# A nanobody against a phage gp6-like head-tail connector protein

The target is a phage gp6-like head-tail connector protein from Fructilactobacillus fructivorans: MPELNDFKDTIKVLGNDEDSLLQGYLNVAEANVQNAVGSNVPGFFERDEIRDAYNICVYSLAGAFYTYRIALSDTPTYDVSFTYKSLIGFMRSKYDVLESEQNEDDDNG

The starting binder is a 114-residue nanobody: QVQLVESGGGLVQAGGSLRLSCAASGSISRILGMGWYRQAPGKQRELVAAIFIGGIILYADSVKGRFTLSRDNAKNTVYLQMNSLKPEDTAVYYCNVDKFRDYWGQGTQVTVSS

Here is the predicted structure of the unmutated complex.
């Protein structure tokens, strides 16, 4: 899962003076990624085949917010990179299959 | 300031092979991802293959098993080995580097004749 110290290593930030801001960017980035993929499959982002792609996707977005000093209120309208789009596409391909299986089970059950 | 030098495109018959190369230079620390996207006339640019930090490699479904992405970290270069080429692979292939924004190469034409 995304962690502040791992994020700071990724963006090469030293010291702790900006920890609150960086955590805010991580929180917003996580929300963006989860909204783009979906939240109806419990534990999806913790799966071994997903976790690394999720972390990189979150760090890519949060790192962009930090690099360009995006105000937290402006993050919902930020244009995303092709890294973000590619990783979302990967996670969605796995997510949609699992969600569809749940919906079929619900319909039958 | 990332500079990208692409090479290896061209014309090839179906079933043939090509190898694309993309070398990154300049401010290349902290690259999150590097890879290839392609755009055919009238279509949107799409992922072909990319490698990200942590060693994750993604391929488009249409190229899995035929294309292989590799990276030479010492040269900051990615290679795309394209085997069993099909006319549907015809496109301009763009190198992409992600350093918290997209950096693109100039594009190289790949044309696969039937």
């Amino acid at each position: 899962m995304p962690e502040l110290n791992d994020f700071k290593d990724t963006i090469k930030v030293l010291g702790n003076d900006e920890d609150s801001l960086l955590q805010g960017y991580l929180n917003v980035a996580e929300a963006n990624v989860q909204n783009a993929v979906g939240s109806n499959v419990p534990g999806f982002f913790e799966r071994d085949e997903i976790r690394d792609a999720y972390n990189i996707c979150v760090y890519s977005l949060a790192g962009a917010f930090y690099t360009y000093r995006i105000a937290l209120s402006d993050t919902p309208t930020y244009d995303v990179s092709f890294t973000y789009k590619s990783l979302i596409g990967f996670m969605r391909s796995k997510y949609d299959v699992l969600e569809s299986e749940q919906n079929e089970d619900d319909d039958n059950g | 300031q990332v500079q990208l030098v692409e090479s290896g495109g061209g014309l090839v018959q179906a079933g043939g092979s090509l190898r694309l190369s993309c070398a990154a230079s300049g401010s290349i620390s902290r690259i999150l991802g590097m890879g290839w996207y392609r755009q055919a006339p009238g279509k949107q640019r799409e992922l072909v293959a990319a490698i990200f930090i942590g060693g994750i490699i993604l391929y488009a479904d249409s190229v899995k098993g035929r294309f292989t992405l590799s990276r030479d970290n010492a040269k900051n270069t990615v290679y795309l080995q394209m085997n069993s080429l099909k006319p549907e692979d015809t496109a301009v292939y763009y190198c992409n580097v992600d350093k918290f924004r997209d950096y693109w190469g100039q594009g190289t034409q790949v044309t696969v004749s039937s």

The site is mostly helical. The binder's CDR2 covers target D52, I56, L87 and F90, while CDR1 reaches target K12 and S60. CDR3 runs from target I11, G63, A64 and Y68 across to S81 and T83, and framework residues gather around target F82. Numbering is sequential along each chain, not by an antibody scheme.

All structures here are modelled, and every binding outcome is a prediction drawn from them, not a measurement. Each design mutates the parent, the best sequence so far, and replaces it only if predicted to bind better.

## CDR3 and its neighbours

The first design combines I53→L and D102→N. Binder I53 rests on target T10 and I56, while D102 lies against target S81 and F82 and hydrogen-bonds to the F82 backbone. The prediction is much weaker binding. L53 keeps the same partners, and N102 adds a bond to the target V80 backbone but leaves S81. Elsewhere, binder F52, D98 and R101 lose contacts. Altered branching or lost charge could be responsible.

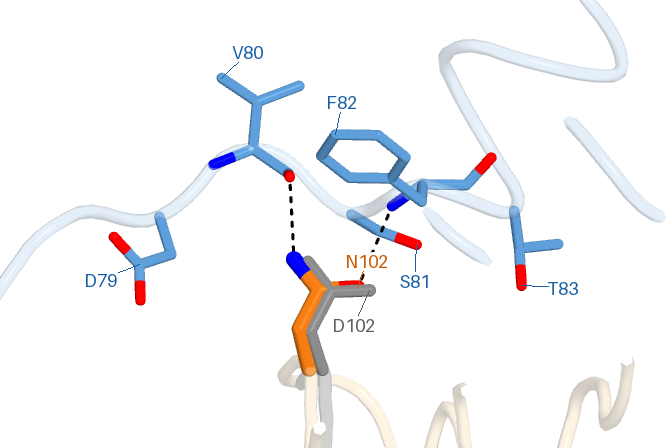
D102→N beside target V80, S81 and F82, with the old side chain gray, the new one orange and target residues blue. The close-ups each come from a single predicted structure, whose polar contacts are dashed; only those that persist from model to model count as bonds in the text.

R101→T shortens a binder residue that leans on target Y68. In the model, this seems neutral for binding. Threonine only grazes Y68, and binder D98 loses its hydrogen bond to target S60, so neither contact looks essential. The parent stays.

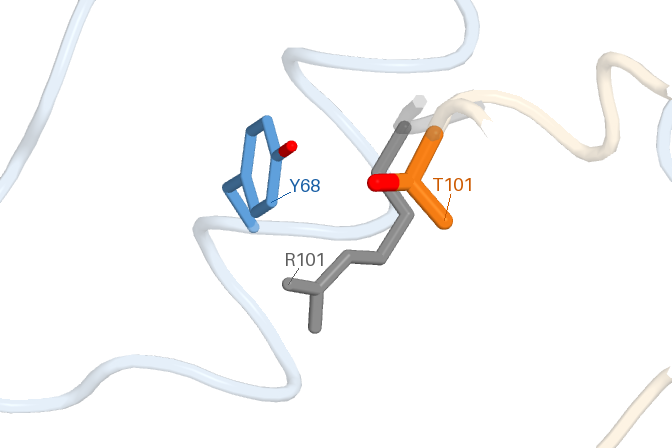
R101→T beside target Y68.

Next come D98→Y and F100→Y. Binder D98 hydrogen-bonds to target S60, S81 and T83, and F100 nestles against target I11, G63 and A64. The design is predicted to hold the target far less firmly. No reliable pose emerges. A ring at 98 may disrupt the polar contacts, or the hydroxyl at 100 may suit its nonpolar surroundings poorly.

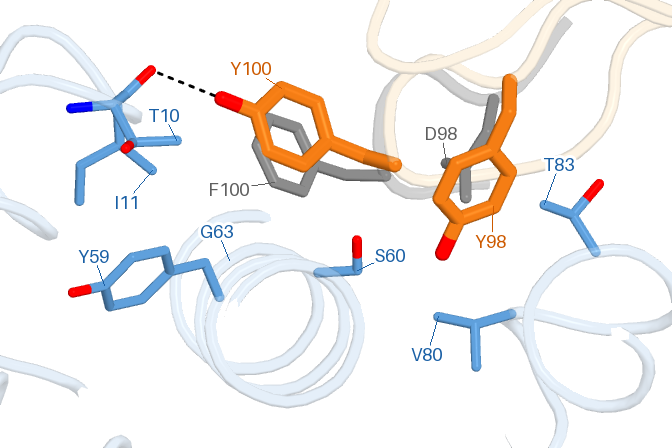
F100→Y and D98→Y near target I11, S60, G63 and T83.

L58→Y and D102→P replace the binder leucine on target L87 and F90 and the aspartate beside target F82. This design is expected to bind much worse than the parent, and the model cannot place it with confidence. Proline may distort CDR3, though tyrosine's bulk could also matter.

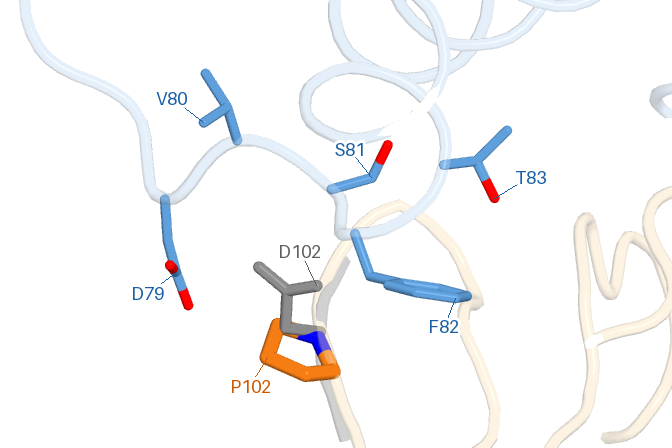
D102→P near target S81, F82 and T83.

D98→N keeps the shape of the binder residue bonded to target S60, S81 and T83 but removes its charge. By the prediction, it plausibly binds worse. N98 still bonds to S81 and T83, but not S60. Since R101→T shed the S60 bond harmlessly, the likelier explanation is a preference for the carboxylate itself.

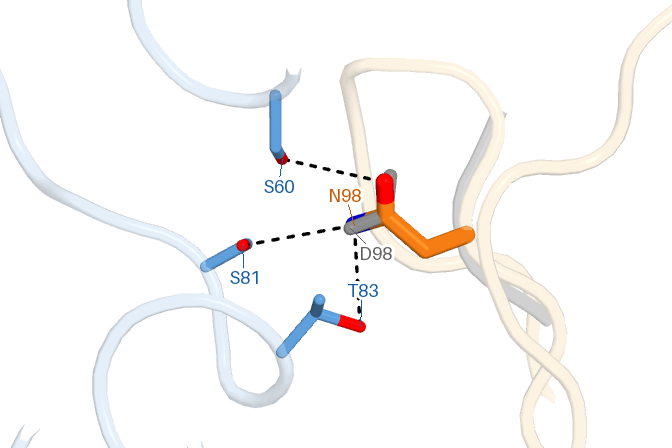
D98→N with target S60, S81 and T83.

D98→R and F100→M again alter the binder's contacts with the target serines and the patch at I11, G63 and A64. The pair seems to hurt predicted binding badly, and the pose is uncertain. Reversing the charge and removing the flat ring are both possible causes.

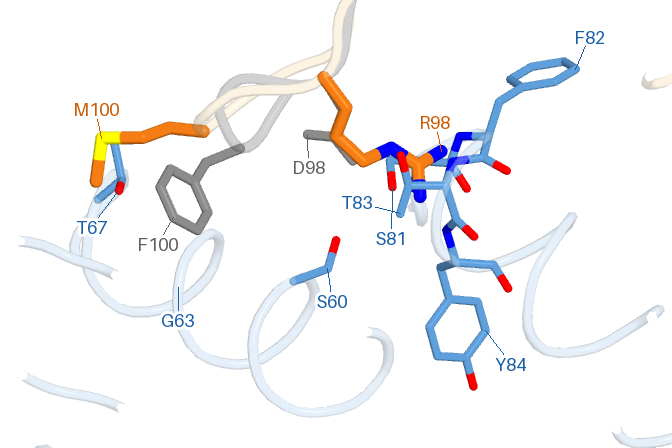
F100→M and D98→R, laid onto the parent's pose, near target S60, G63, S81 and T83.

D98→L and R101→F put hydrophobic groups where the binder meets target S60, S81, T83 and Y68. The computed grip is far weaker, with no dependable pose. Leucine's side chain cannot make the aspartate's hydrogen bonds, but the phenylalanine may share the blame.

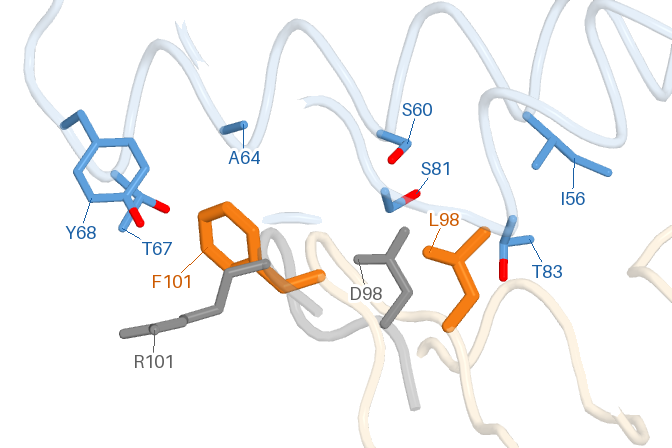
D98→L and R101→F near target S60, Y68, S81 and T83.

R101→Y offers target Y68 a ring in place of the binder's arginine. The design is predicted to bind far worse than the parent. The model settles on no clear arrangement, so there is no evidence of stacking. Given that threonine is tolerated, a rigid ring may simply be hard to accommodate.

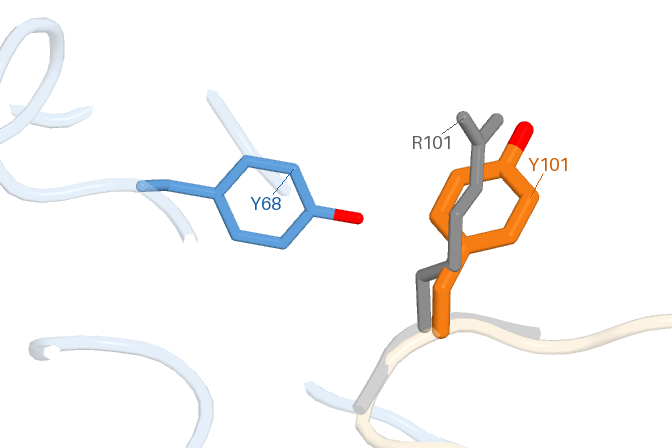
R101→Y beside target Y68.

## The surface around target T83, L87 and F90

L58→I accompanies D98→Y, changing the binder's contacts with target L87 and F90 and with S60, S81 and T83. The model suggests weaker binding. I58 keeps only F90, while Y98 bonds to S60 and lies against T83. Binder Y37, N96 and D102 gain bonds to target T83, but Y37 loses its bond to the F82 backbone. Extra hydrogen bonds apparently do not make up for what is lost.

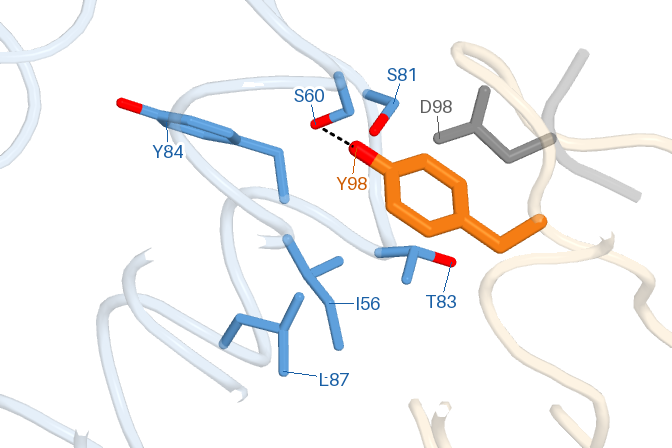
D98→Y among target S60, S81, T83 and L87.

F52→L and L58→W redistribute bulk in CDR2, where F52 covers target I56, T83 and L87, and L58 covers target L87 and F90. Together they look very damaging to predicted binding. The pose shifts: L52 meets target I56 and Y59, W58 also reaches target A53, and binder Y37 trades its bonds to target F82 and S86 for T83. The large indole may push the binder out of register.

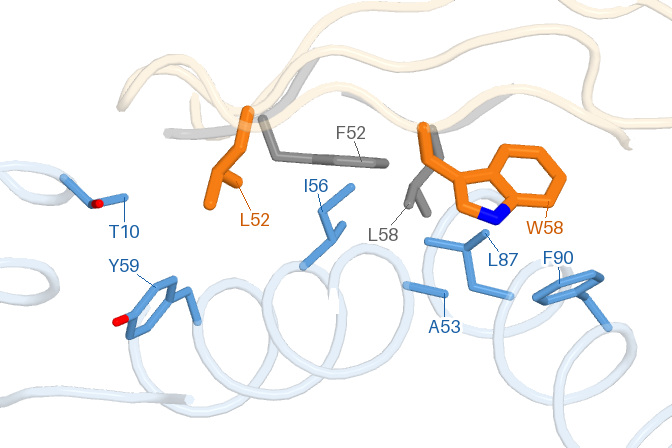
F52→L and L58→W, with the parent laid onto the new pose, near target A53, I56, Y59, L87 and F90.

## Beside target F82 and G63

D102→F replaces the binder aspartate that touches target S81 and bonds to the F82 backbone. The modelled hold is much looser, and no convincing pose forms. Despite the aromatic neighbour, this position probably wants a small polar group.

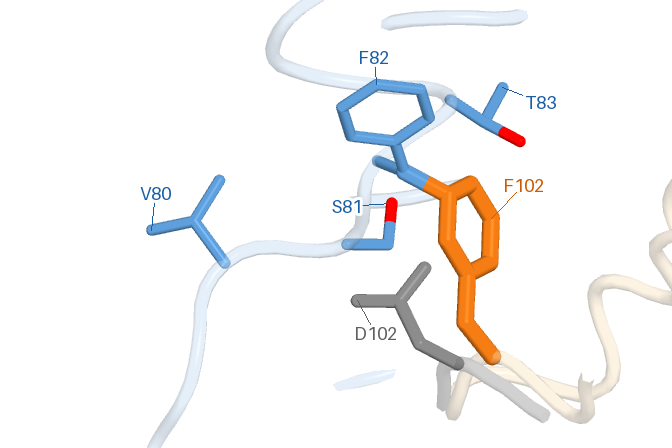
D102→F near target S81 and F82.

F100→L keeps a hydrophobic binder residue facing target I11, G63 and A64. It is expected to bind far worse than the parent, and its placement is unresolved. Glycine and alanine leave a shallow space on a helix, which a flat ring may fill better than leucine.

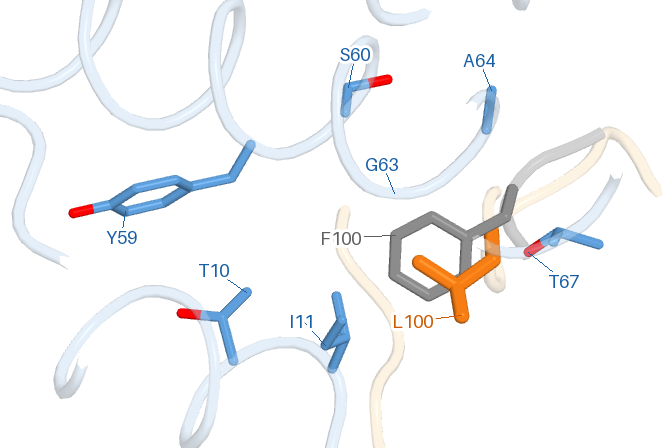
F100→L near target I11, G63 and A64.

L32→P and F100→R change the binder leucine on target S60 and that same phenylalanine. Much poorer binding is predicted, again without a trustworthy pose. A charge in the nonpolar patch is a plausible cause, as is proline reshaping CDR1.

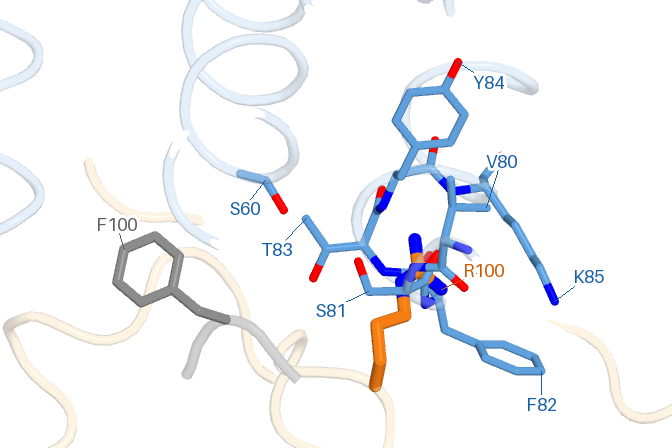
F100→R, laid onto the parent's pose, near target S60, S81, F82 and T83.

## Around target S60 and Y68

L32→I moves the branch point of the binder side chain resting on target S60. This seems to help binding in the model, and the design becomes the parent. I32 still touches S60, and binder D98 loses its bond to that serine. The contacts do not explain the gain, though branching nearer the backbone might steady CDR1.

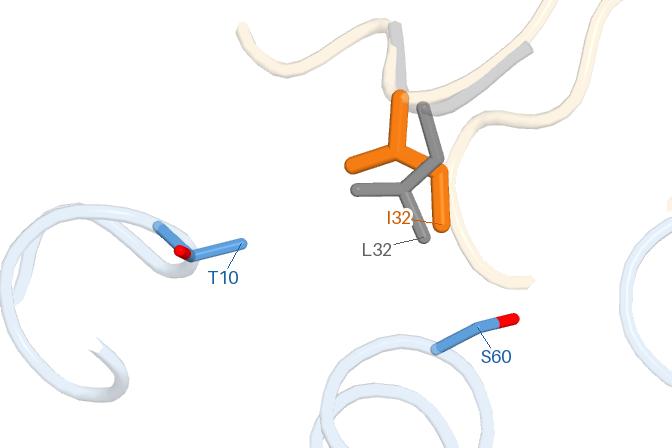
L32→I with target T10 and S60.

I32→V and F52→L trim the binder residues on target S60 and on target I56, T83 and L87. The design is predicted to hold about as firmly, so the parent stays. V32 only brushes the target, and L52 keeps T83 and L87. This tolerance makes L58→W the stronger suspect in the earlier pairing with F52→L.

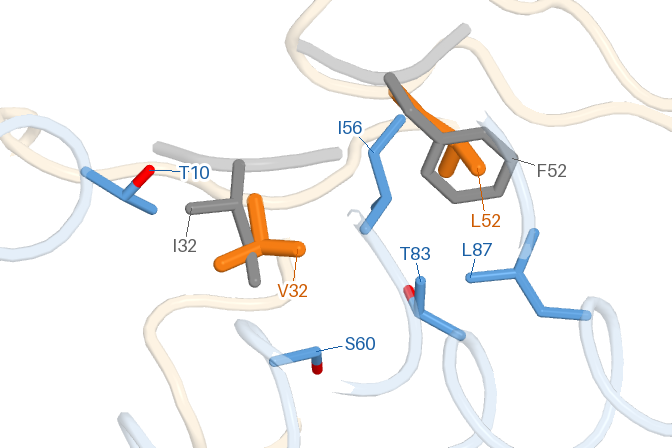
F52→L and I32→V near target I56, S60, T83 and L87.

R101→I changes the binder's contact with target Y68 to a branched hydrocarbon. Computed binding is far worse than the parent's. I101 still meets Y68, but neighbouring F100 loses target A64. With arginine and threonine accepted, bulky hydrophobic groups here may unsettle CDR3.

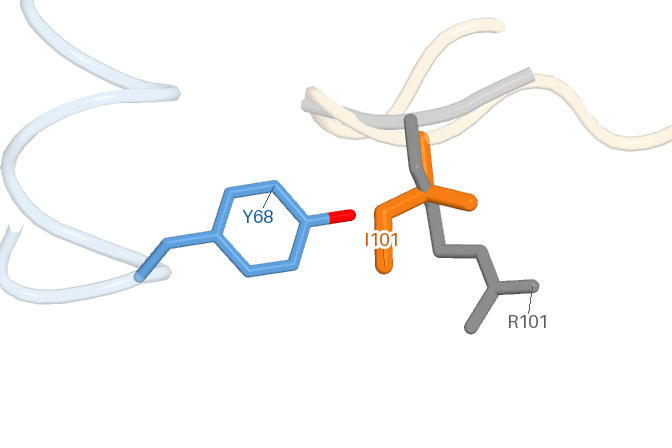
R101→I beside target Y68.

## Target K12 and the CDR2 edge

R30→G comes with L58→M. In this parent, binder R30 lies on target K12 and bonds to the target I11 backbone, while L58 covers target L87 and F90. Predicted binding is about the same, and neither mutation is kept. G30 scarcely reaches K12. M58 retains its partners and adds target A53, though binder Y37, F52 and I56 lose contacts. R30 appears dispensable, unless the mutations offset each other.

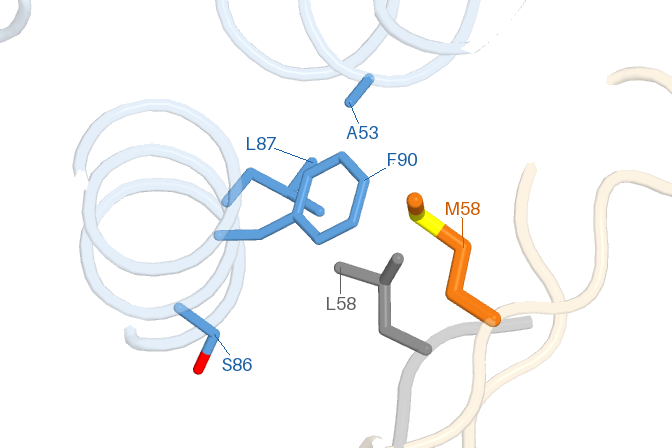
L58→M near target A53, L87 and F90.

R30→G is then paired with G54→K, removing the same arginine contacts and adding a side chain where the binder has no steady contact. The pair appears to help predicted binding and joins the parent. K54 forms a salt bridge with target D6 and lies along target D52 and I56. Binder F100 gains target T10, and D98 regains its bond to target S60. A positive charge should suit this acidic edge, although G54→K is never tested alone.

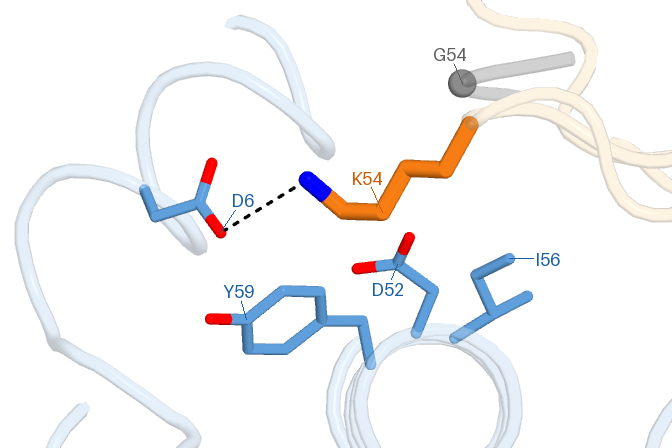
G54→K near target D6, D52 and I56.

G33→A and I56→V change a binder glycine with no steady contact and the binder isoleucine lying on target D52 and I56. The design is predicted to hold the target more firmly, and both are carried forward. A33 just skims target T83, V56 keeps the same partners, and binder D98 again lets go of target S60. The contacts offer little explanation. Alanine may stiffen the loop, or valine may fit more comfortably.

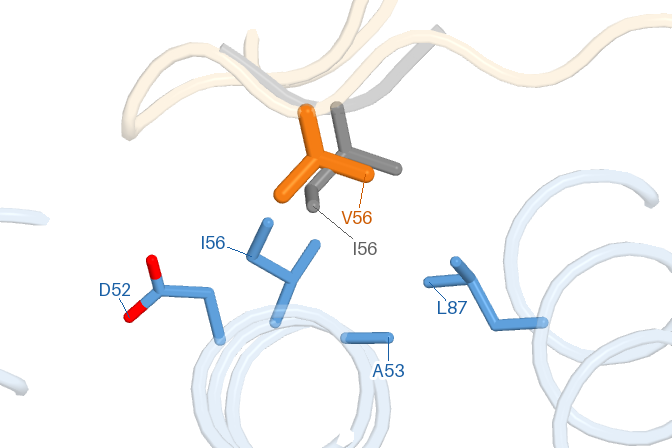
I56→V near target D52, A53, I56 and L87.

## What the target wants

The best design carries R30→G, L32→I, G33→A, G54→K and I56→V. It has a confidently modelled interface and is predicted to bind far better than the starting nanobody.

Its sequence is: QVQLVESGGGLVQAGGSLRLSCAASGSISGIIAMGWYRQAPGKQRELVAAIFIKGVILYADSVKGRFTLSRDNAKNTVYLQMNSLKPEDTAVYYCNVDKFRDYWGQGTQVTVSS

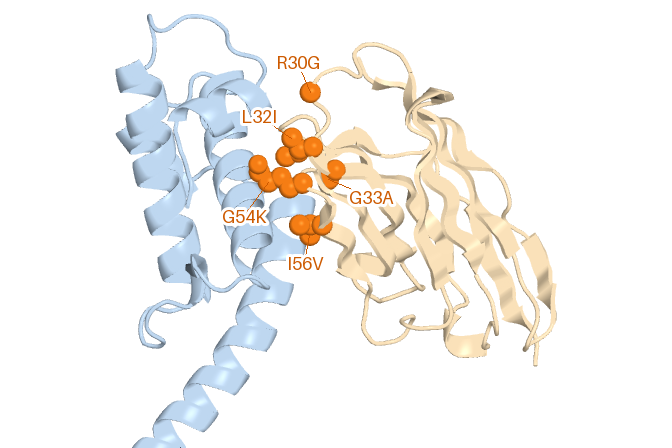
The final complex, with the target pale blue, the binder pale orange and side chains that differ from the start as orange spheres.

The predictions favor keeping the binder's CDR3 core: aspartate at 98 for target S81 and T83, phenylalanine at 100 over target I11 and G63, and aspartate at 102 beside the target F82 backbone. Binder Y37, R45 and W104 also surround F82, though they are never varied. Position 101 accepts arginine or threonine.

Around that core, they favor isoleucine at binder position 32 against target S60 and hydrophobic residues at 52 and 58 over target L87 and F90. Lysine at 54 facing target D6 is favored in combination with glycine at 30, as is alanine at 33 together with valine at 56.

The changes to avoid are removing the charge at 98, replacing the ring at 100, and placing bulky hydrophobic groups at 101 or 102. Large aromatics at 58 and prolines in the loops also look risky, though they appear only in paired mutations.